Interviewer: The target is the P27 family phage terminase small subunit.

Target sequence: MENENLNSKELKEVPDFSTELKKLKKIFKNIPKDKKNLVQKLIESAAFMSVELTKLENYISANGVSETYQNGENQYGTKTSTEASVYNTMIKNYTSIIKQLCELLPEGLPATKEGNALMNFVTKPKGK

Starting minibinder: MSRAKKRYKSLKKSAKKMSDSELRSRYRAARKRVRSGDLSDEEFLEFLVLDAEVLERLLKEAQ

Backbone model:
Amino acid sequence: MENENLNSKELKEVPDFSTELKKLKKIFKNIPKDKKNLVQKLIESAAFMSVELTKLENYISANGVSETYQNGENQYGTKTSTEASVYNTMIKNYTSIIKQLCELLPEGLPATKEGNALMNFVTKPKGK
Amino acid sequence: MSRAKKRYKSLKKSAKKMSDSELRSRYRAARKRVRSGDLSDEEFLEFLVLDAEVLERLLKEAQ
């Protein structure tokens, strides 16, 4: 009987931070010098959130949004309500970061080339 | 309002009052814990708040 072992029915592959960062560095390698610090911060945060959003999505997929609070002596932590709150905050931050990165793409280049690469980073393999 | 939301708002107010040097120091410490993958809920929320504030200050510098 082979099932998804581990802990869920639909486990996405968690990307590696260095790999995600390399993808973003490639997309933004021709950034003007005066925006280098901003871009470095943006791509580091995006790579981090790509990894952590995948982990949280896997957790939520496996556990649902159940709130199992047990106060008192048996403190079983509820991972779902807190992780859902963290997830929502991270999605908000991530969306802002991607928006800023999109605004930094060179004007005049076909949006489909570098924009497509950025969109692939955002949607592959975390969603369809 | 949930505890996570109250904590988020409190952290956000605190981060906006930090000096640049304190913000960077705290942000770097939070980033270091990312590698462990073993962040508590509070640490994770703090990281997200610090990350957003660092970005906001960089956006001001870039304009």

Designer: Every structure and binding outcome here is computed, not measured.

Interviewer: Would R24E with L58I strengthen the binder's predicted grip?

Designer: No, the predicted grip weakens, so the starting design remains the template. The binder's Arg24 has no steady target contact, while its Leu58, on helix 3, rests against the target's Lys41. Isoleucine branches closer to the backbone and may fit there less well, but this candidate has no reliable pose, and either replacement could be responsible.

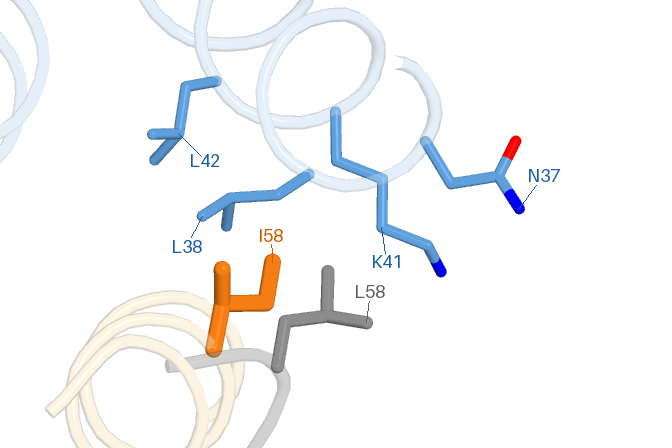
L58I near the target's Leu38 and Lys41, with the old side chain gray, the new one orange and target residues blue. In every panel, a dashed line is a polar contact in that particular model; the text counts only contacts that most of the models share.

Interviewer: What is the net effect of D41R with D51N?

Designer: A predicted net loss, with no dependable pose. Both positions lie on the binder's helix 3. Asp41 touches the target's Thr82, while Asp51 forms a salt bridge and a backbone hydrogen bond with the target's Lys41, and hydrogen-bonds to its Ser45. Asparagine cannot keep a salt bridge, though the charge reversal at 41 may also matter.

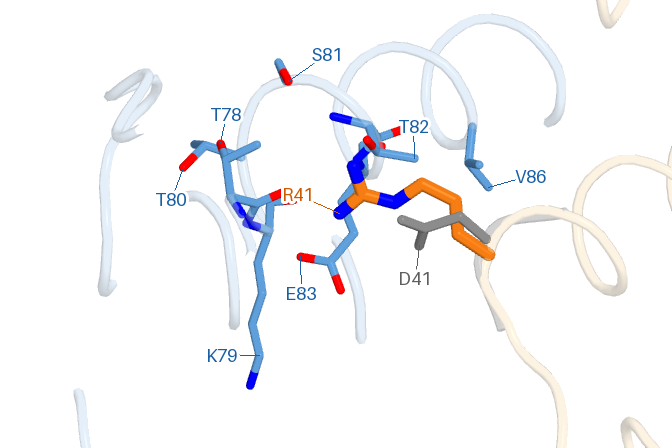
D41R, overlaid on the earlier pose, near the target's Thr82, Glu83 and Val86.

Interviewer: Does Y27Q with L58E make the modelled association less stable?

Designer: Yes, it is predicted to be less stable, and the binder's placement becomes uncertain. The binder's Tyr27, on helix 2, and Leu58 both lie against the target's Lys41, with the tyrosine also hydrogen-bonding to it. Glutamate might seem a natural partner for lysine, but lysine's long hydrocarbon stem also suits nonpolar neighbors, and these replacements together remove such surface.

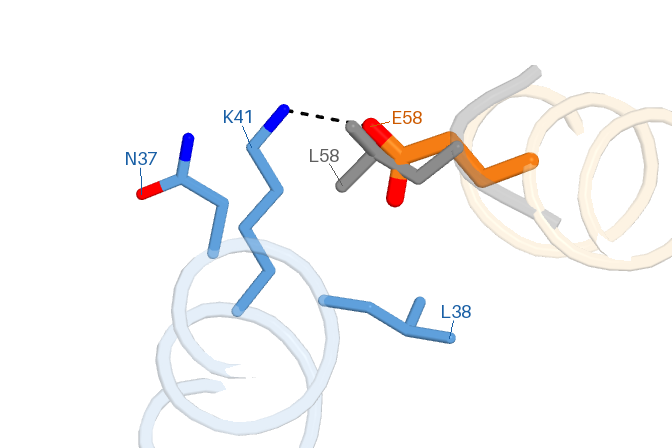
L58E beside the target's Asn37, Leu38 and Lys41.

Interviewer: Would R35Y with L55S be a step backward?

Designer: No, a predicted step forward, and this becomes the template. On the binder's helix 2, Arg35 has no steady partner, whereas Tyr35 lies against the target's Phe48. On helix 3, Ser55 trades leucine's contact with the target's Leu42 for a hydrogen bond to its Lys41. The binder's Leu59 also loses touch with the target's Gln100. Either the aromatic pairing or the hydrogen bond could explain the gain.

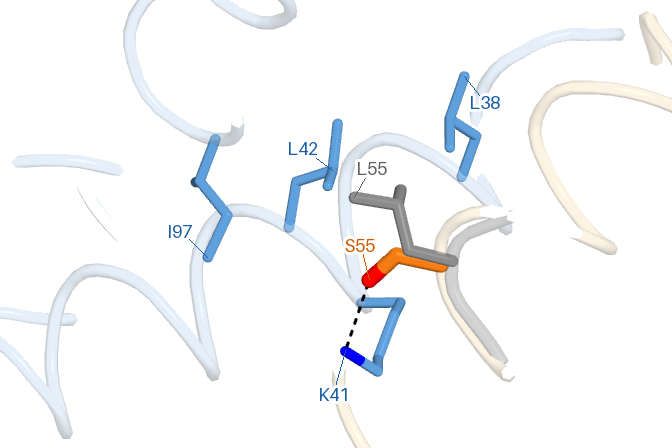
L55S among the target's Leu38, Lys41, Leu42 and Ile97.

Interviewer: Would D41R alone tighten the grip?

Designer: No, the predicted grip loosens. The binder's Asp41 touches the target's Thr82 and sits near its Glu83, a like charge. Arginine removes that repulsion, keeps Thr82 and reaches the target's Val86, so the contacts don't explain the loss.

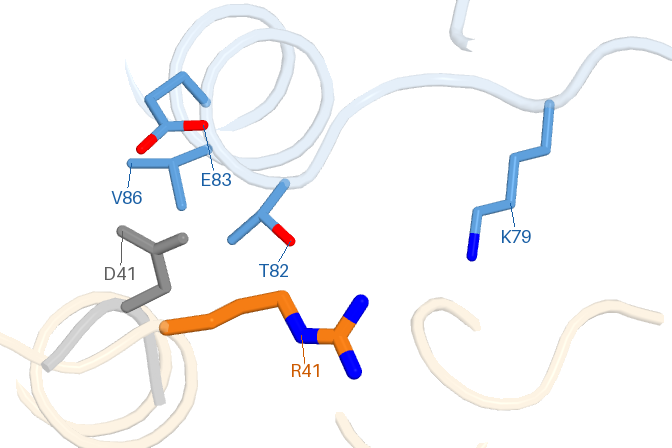
D41R near the target's Lys79, Thr82, Glu83 and Val86.

Interviewer: What is the net effect of giving the template L59I?

Designer: A net gain in predicted binding, so Ile59 is carried forward. Near the end of the binder's helix 3, it keeps leucine's contact with the target's Leu38 and recovers the one with Gln100, although the binder's Leu58 slips off Leu38. The side chain stays nonpolar and the same size, so the benefit probably comes from shape.

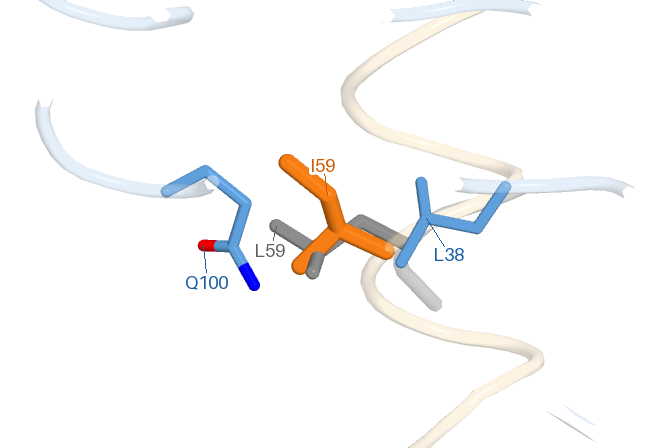
L59I with the target's Leu38 and Gln100.

Interviewer: Does D51N by itself destabilize the association?

Designer: Yes, the predicted association becomes far less stable, with no convincing pose. Asparagine nearly matches the binder's Asp51 in size and can still form hydrogen bonds, but it is neutral. That points to the salt bridge with the target's Lys41 as an anchor.

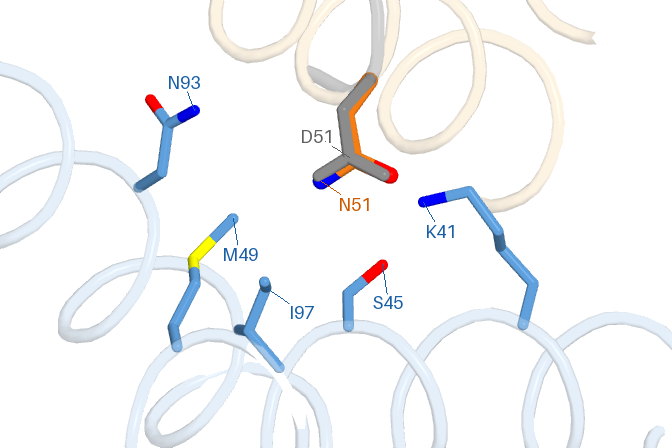
D51N, superimposed on the earlier pose, near the target's Lys41 and Ser45.

Interviewer: Would Y35E with D51E set the binder back?

Designer: Yes, predicted binding worsens greatly, and no trustworthy pose emerges. The binder gives up the Tyr35 ring that meets the target's Phe48. Glu51 keeps the negative charge, but its extra carbon may misplace it relative to the target's Lys41 and Ser45. The pairing leaves the blame unassigned.

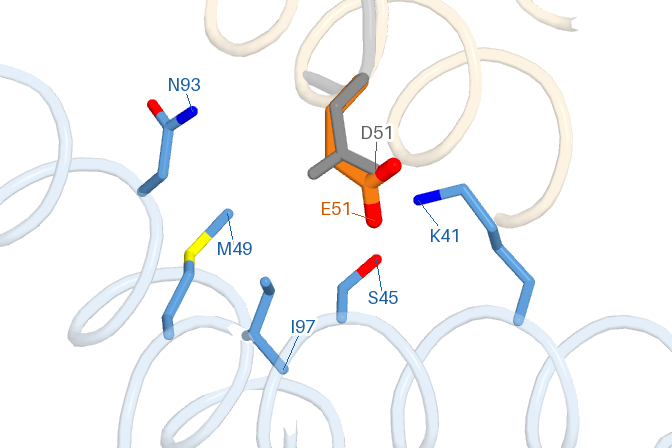
D51E, placed on the earlier pose, near the target's Lys41, Ser45 and Met49.

Interviewer: Would Y8F with Y35R strengthen the hold?

Designer: No, the modelled hold weakens. On the binder's helix 1, Phe8 touches the target's Thr89 just as tyrosine does. Arg35, however, gives up the target's Phe48 and only grazes its Phe17. The lost aromatic contact seems the likelier cause, though it is not isolated.

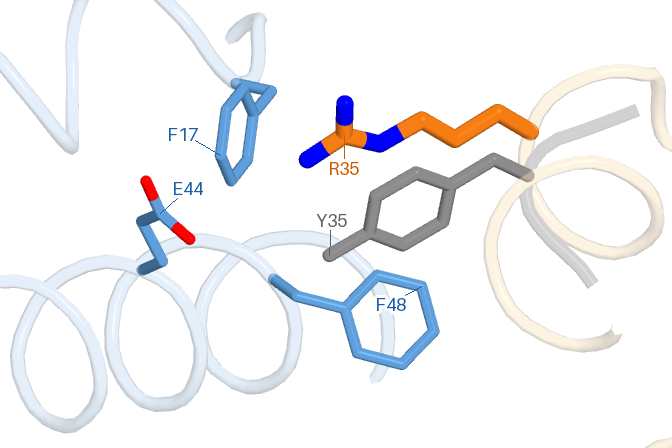
Y35R near the target's Phe17, Glu44 and Phe48.

Interviewer: What does L45Q do on balance?

Designer: It has essentially no predicted net effect, and the template keeps leucine. The binder's Leu45, on helix 3, sits against the target's Val86 and Thr89. Glutamine keeps Val86 and hydrogen-bonds to Thr89 instead, plausibly an even trade on this partly polar surface.

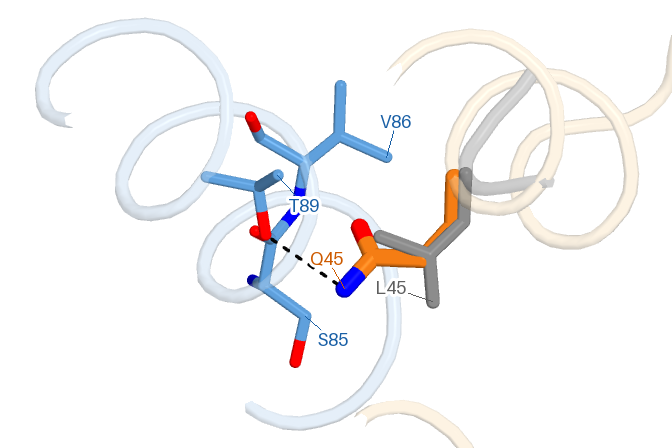
L45Q beside the target's Ser85, Val86 and Thr89.

Interviewer: Does D51Y with L58V make the complex less stable?

Designer: Yes, far less stable in the prediction, which settles on no clear pose. Both binder positions contact the target's Lys41. Tyrosine puts a bulky neutral ring where the salt bridge belongs, and valine shortens the nonpolar contact, so both could contribute.

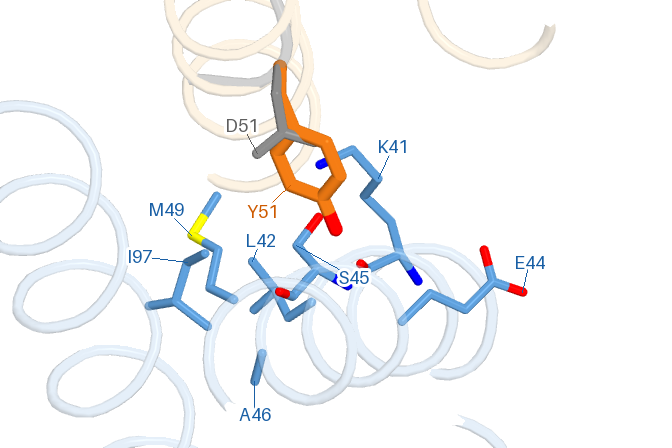
D51Y, overlaid on the earlier pose, near the target's Lys41, Glu44 and Ser45.

Interviewer: Would Y35W with L58I be a step backward?

Designer: Yes, a large predicted one, leaving the pose in doubt. Tryptophan keeps the binder's position 35 aromatic but may be too large beside the target's Phe48. Yet L58I, next to the target's Lys41, also appears in an earlier setback, so I cannot single out the ring.

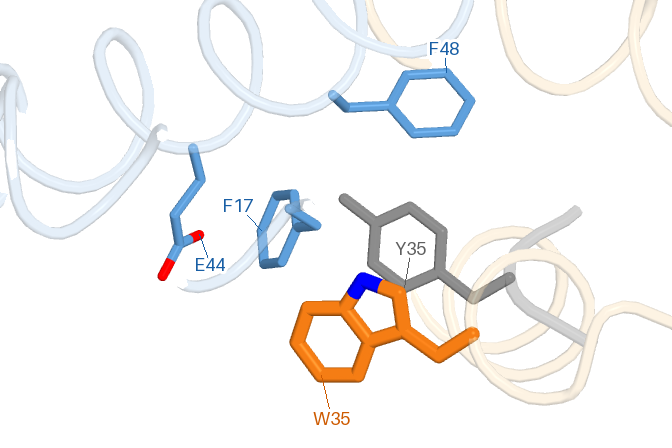
Y35W near the target's Phe17, Glu44 and Phe48.

Interviewer: Would D51K improve the grip?

Designer: No, the predicted grip is much weaker, without a credible pose. The binder would now present a positive charge to the target's Lys41, presumably turning attraction into repulsion. That fits the loss with neutral asparagine.

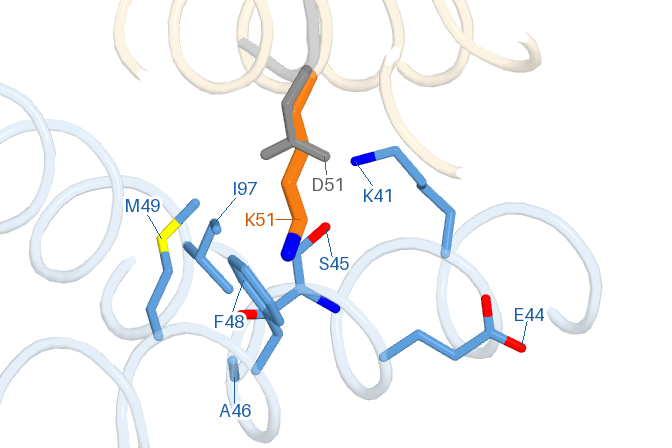
D51K, superimposed on the earlier pose, near the target's Lys41, Glu44 and Ser45.

Interviewer: What is the net effect of Y8E with L45M?

Designer: A computed net gain, and both enter the template. The binder's Glu8 hydrogen-bonds to the target's Thr89, while flexible Met45 keeps Val86 and Thr89 and extends to Ser85. Elsewhere, the binder's Asp41 gains a hydrogen bond to the target's Thr82 and contact with Val86, its Leu58 regains Leu38, and its Leu48 leaves Val86. The interface appears to resettle, and the replacements share the credit.

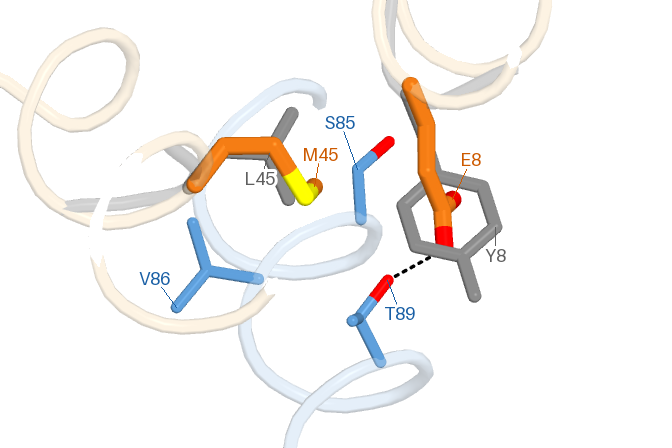
L45M and Y8E with the target's Ser85, Val86 and Thr89.

Interviewer: Does M45W destabilize the association?

Designer: Yes, the predicted stability drops sharply. The binder's Trp45 still touches the target's Ser85 and Thr89 but misses Val86. The binder's Asp41 also loses Val86 and its closeness to Glu83, and its Phe44 loses the target's Glu52. Since leucine, glutamine and methionine all reach Val86, the rigid, bulky ring probably disturbs how helix 3 sits.

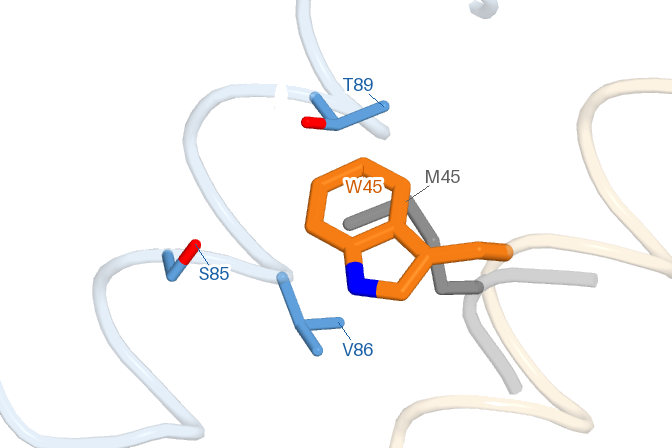
M45W beside the target's Ser85, Val86 and Thr89.

Interviewer: Would D41R with L58I move the binder backward?

Designer: Yes, predicted binding gets much worse, and the pose is unreliable. The binder's Asp41 now has a hydrogen bond to the target's Thr82 at stake, and its Leu58 contacts the target's Leu38 and Lys41. D41R is unfavorable alone on an earlier template, so isoleucine's share remains unclear.

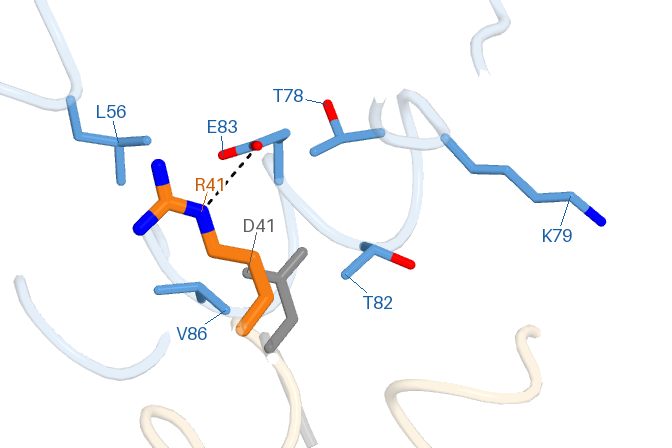
D41R near the target's Thr82, Glu83 and Val86.

Interviewer: Would L58Q with A62F strengthen the grip?

Designer: No, it is expected to weaken severely, with no secure pose. Glutamine makes the binder's contact with the target's Leu38 and Lys41 polar. The binder's Ala62, near the chain's end, only brushes the target's Lys35 and Leu38, and phenylalanine may not fit there. Either could be the cause.

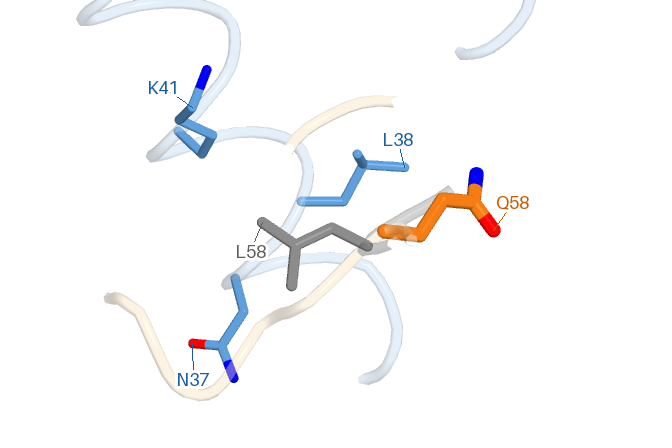
L58Q, placed on the earlier pose, near the target's Asn37, Leu38 and Lys41.

Interviewer: What is the net effect of F44M with E61R?

Designer: A predicted net gain, making this the template. On the binder's helix 3, Met44 meets the same target residues as phenylalanine: Phe48, Glu52, Val86 and Met90. Position 61 has no steady contact either way, and the binder's Leu58 loses the target's Leu38. Methionine's flexibility or the altered charge might help, but the contacts don't reveal why.

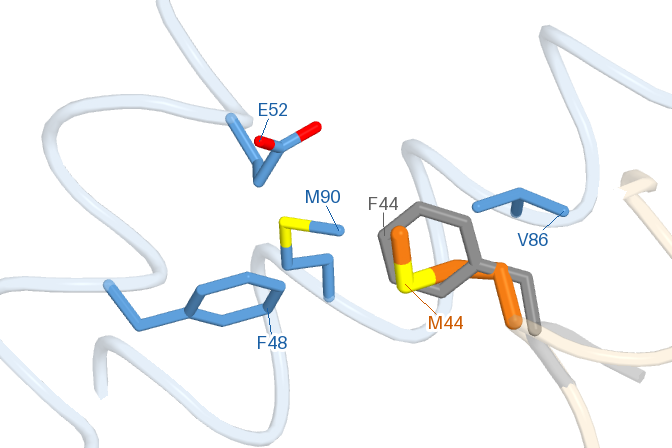
F44M among the target's Phe48, Glu52, Val86 and Met90.

Interviewer: Does D41R with D51N make this template's association less stable?

Designer: Yes, much less stable by prediction, though this time a pose holds. The binder's Arg41 gains a salt bridge to the target's Glu83 but loses the Thr82 hydrogen bond and the Val86 contact. Its Asn51 hydrogen-bonds to the target's Lys41 and Ser45 without a salt bridge, and its Met44 loses Glu52. The new ion pair apparently cannot make up for what is lost.

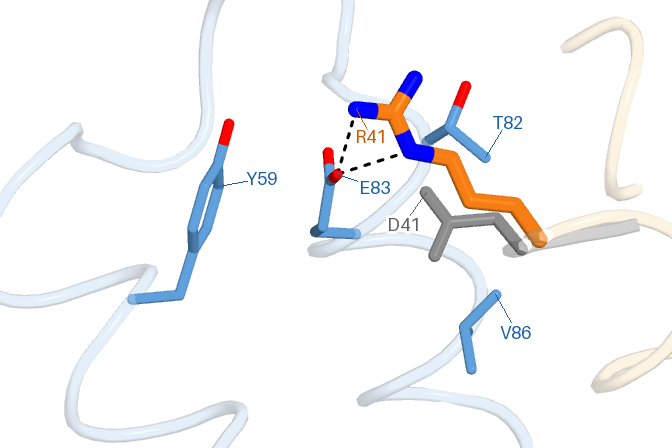
D41R near the target's Tyr59, Thr82, Glu83 and Val86.

Interviewer: Which design comes out best overall?

Designer: The template carrying Y8E, R35Y, F44M, L45M, L55S, L59I and E61R. It is predicted to bind far better than the start, with a confidently modelled interface.

Its sequence: MSRAKKREKSLKKSAKKMSDSELRSRYRAARKRVYSGDLSDEEMMEFLVLDAEVSERLIKRAQ

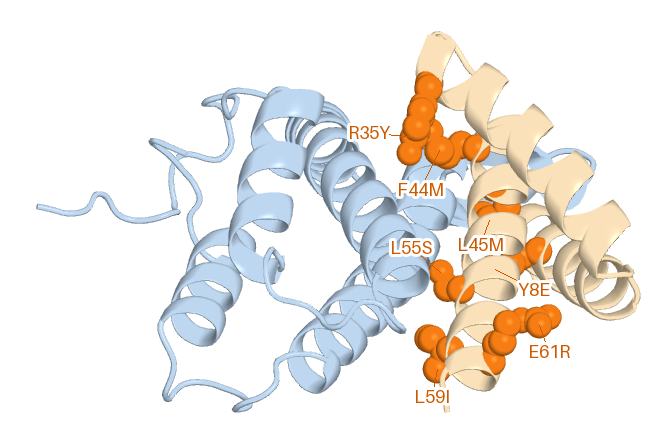
The whole final complex, with the target pale blue, the binder pale orange and side chains that differ from the start as orange spheres.

Interviewer: What does this target want from a binder?

Designer: The predictions favor an interface carried mainly by helix 3. Around the target's Lys41, they favor aspartate at binder position 51, which also reaches Ser45, with Val54 and Leu58 alongside and Ser55 offering a hydrogen bond. Nearby, Ile59 suits the target's Leu38 and Gln100.

The target's Phe48 draws nonpolar and aromatic partners, the binder's Val34, Tyr35, Met44 and Phe47, while the binder's Arg31 pairs with the target's Glu44. Along the target's Val86, Thr89 and Met90, the predictions favor pliable side chains such as the binder's Met44, Met45 and Leu48, flanked by Glu8 and Asp41 hydrogen-bonding to the target's Thr89 and Thr82. Several of these choices arrive in pairs, so their separate value is uncertain.

The predictions disfavor losing the negative charge at binder position 51, tryptophan at 45, and arginine at 41, despite the target's nearby Glu83. Every candidate replacing Leu58 or Tyr35 also fares worse, though always with a second replacement present.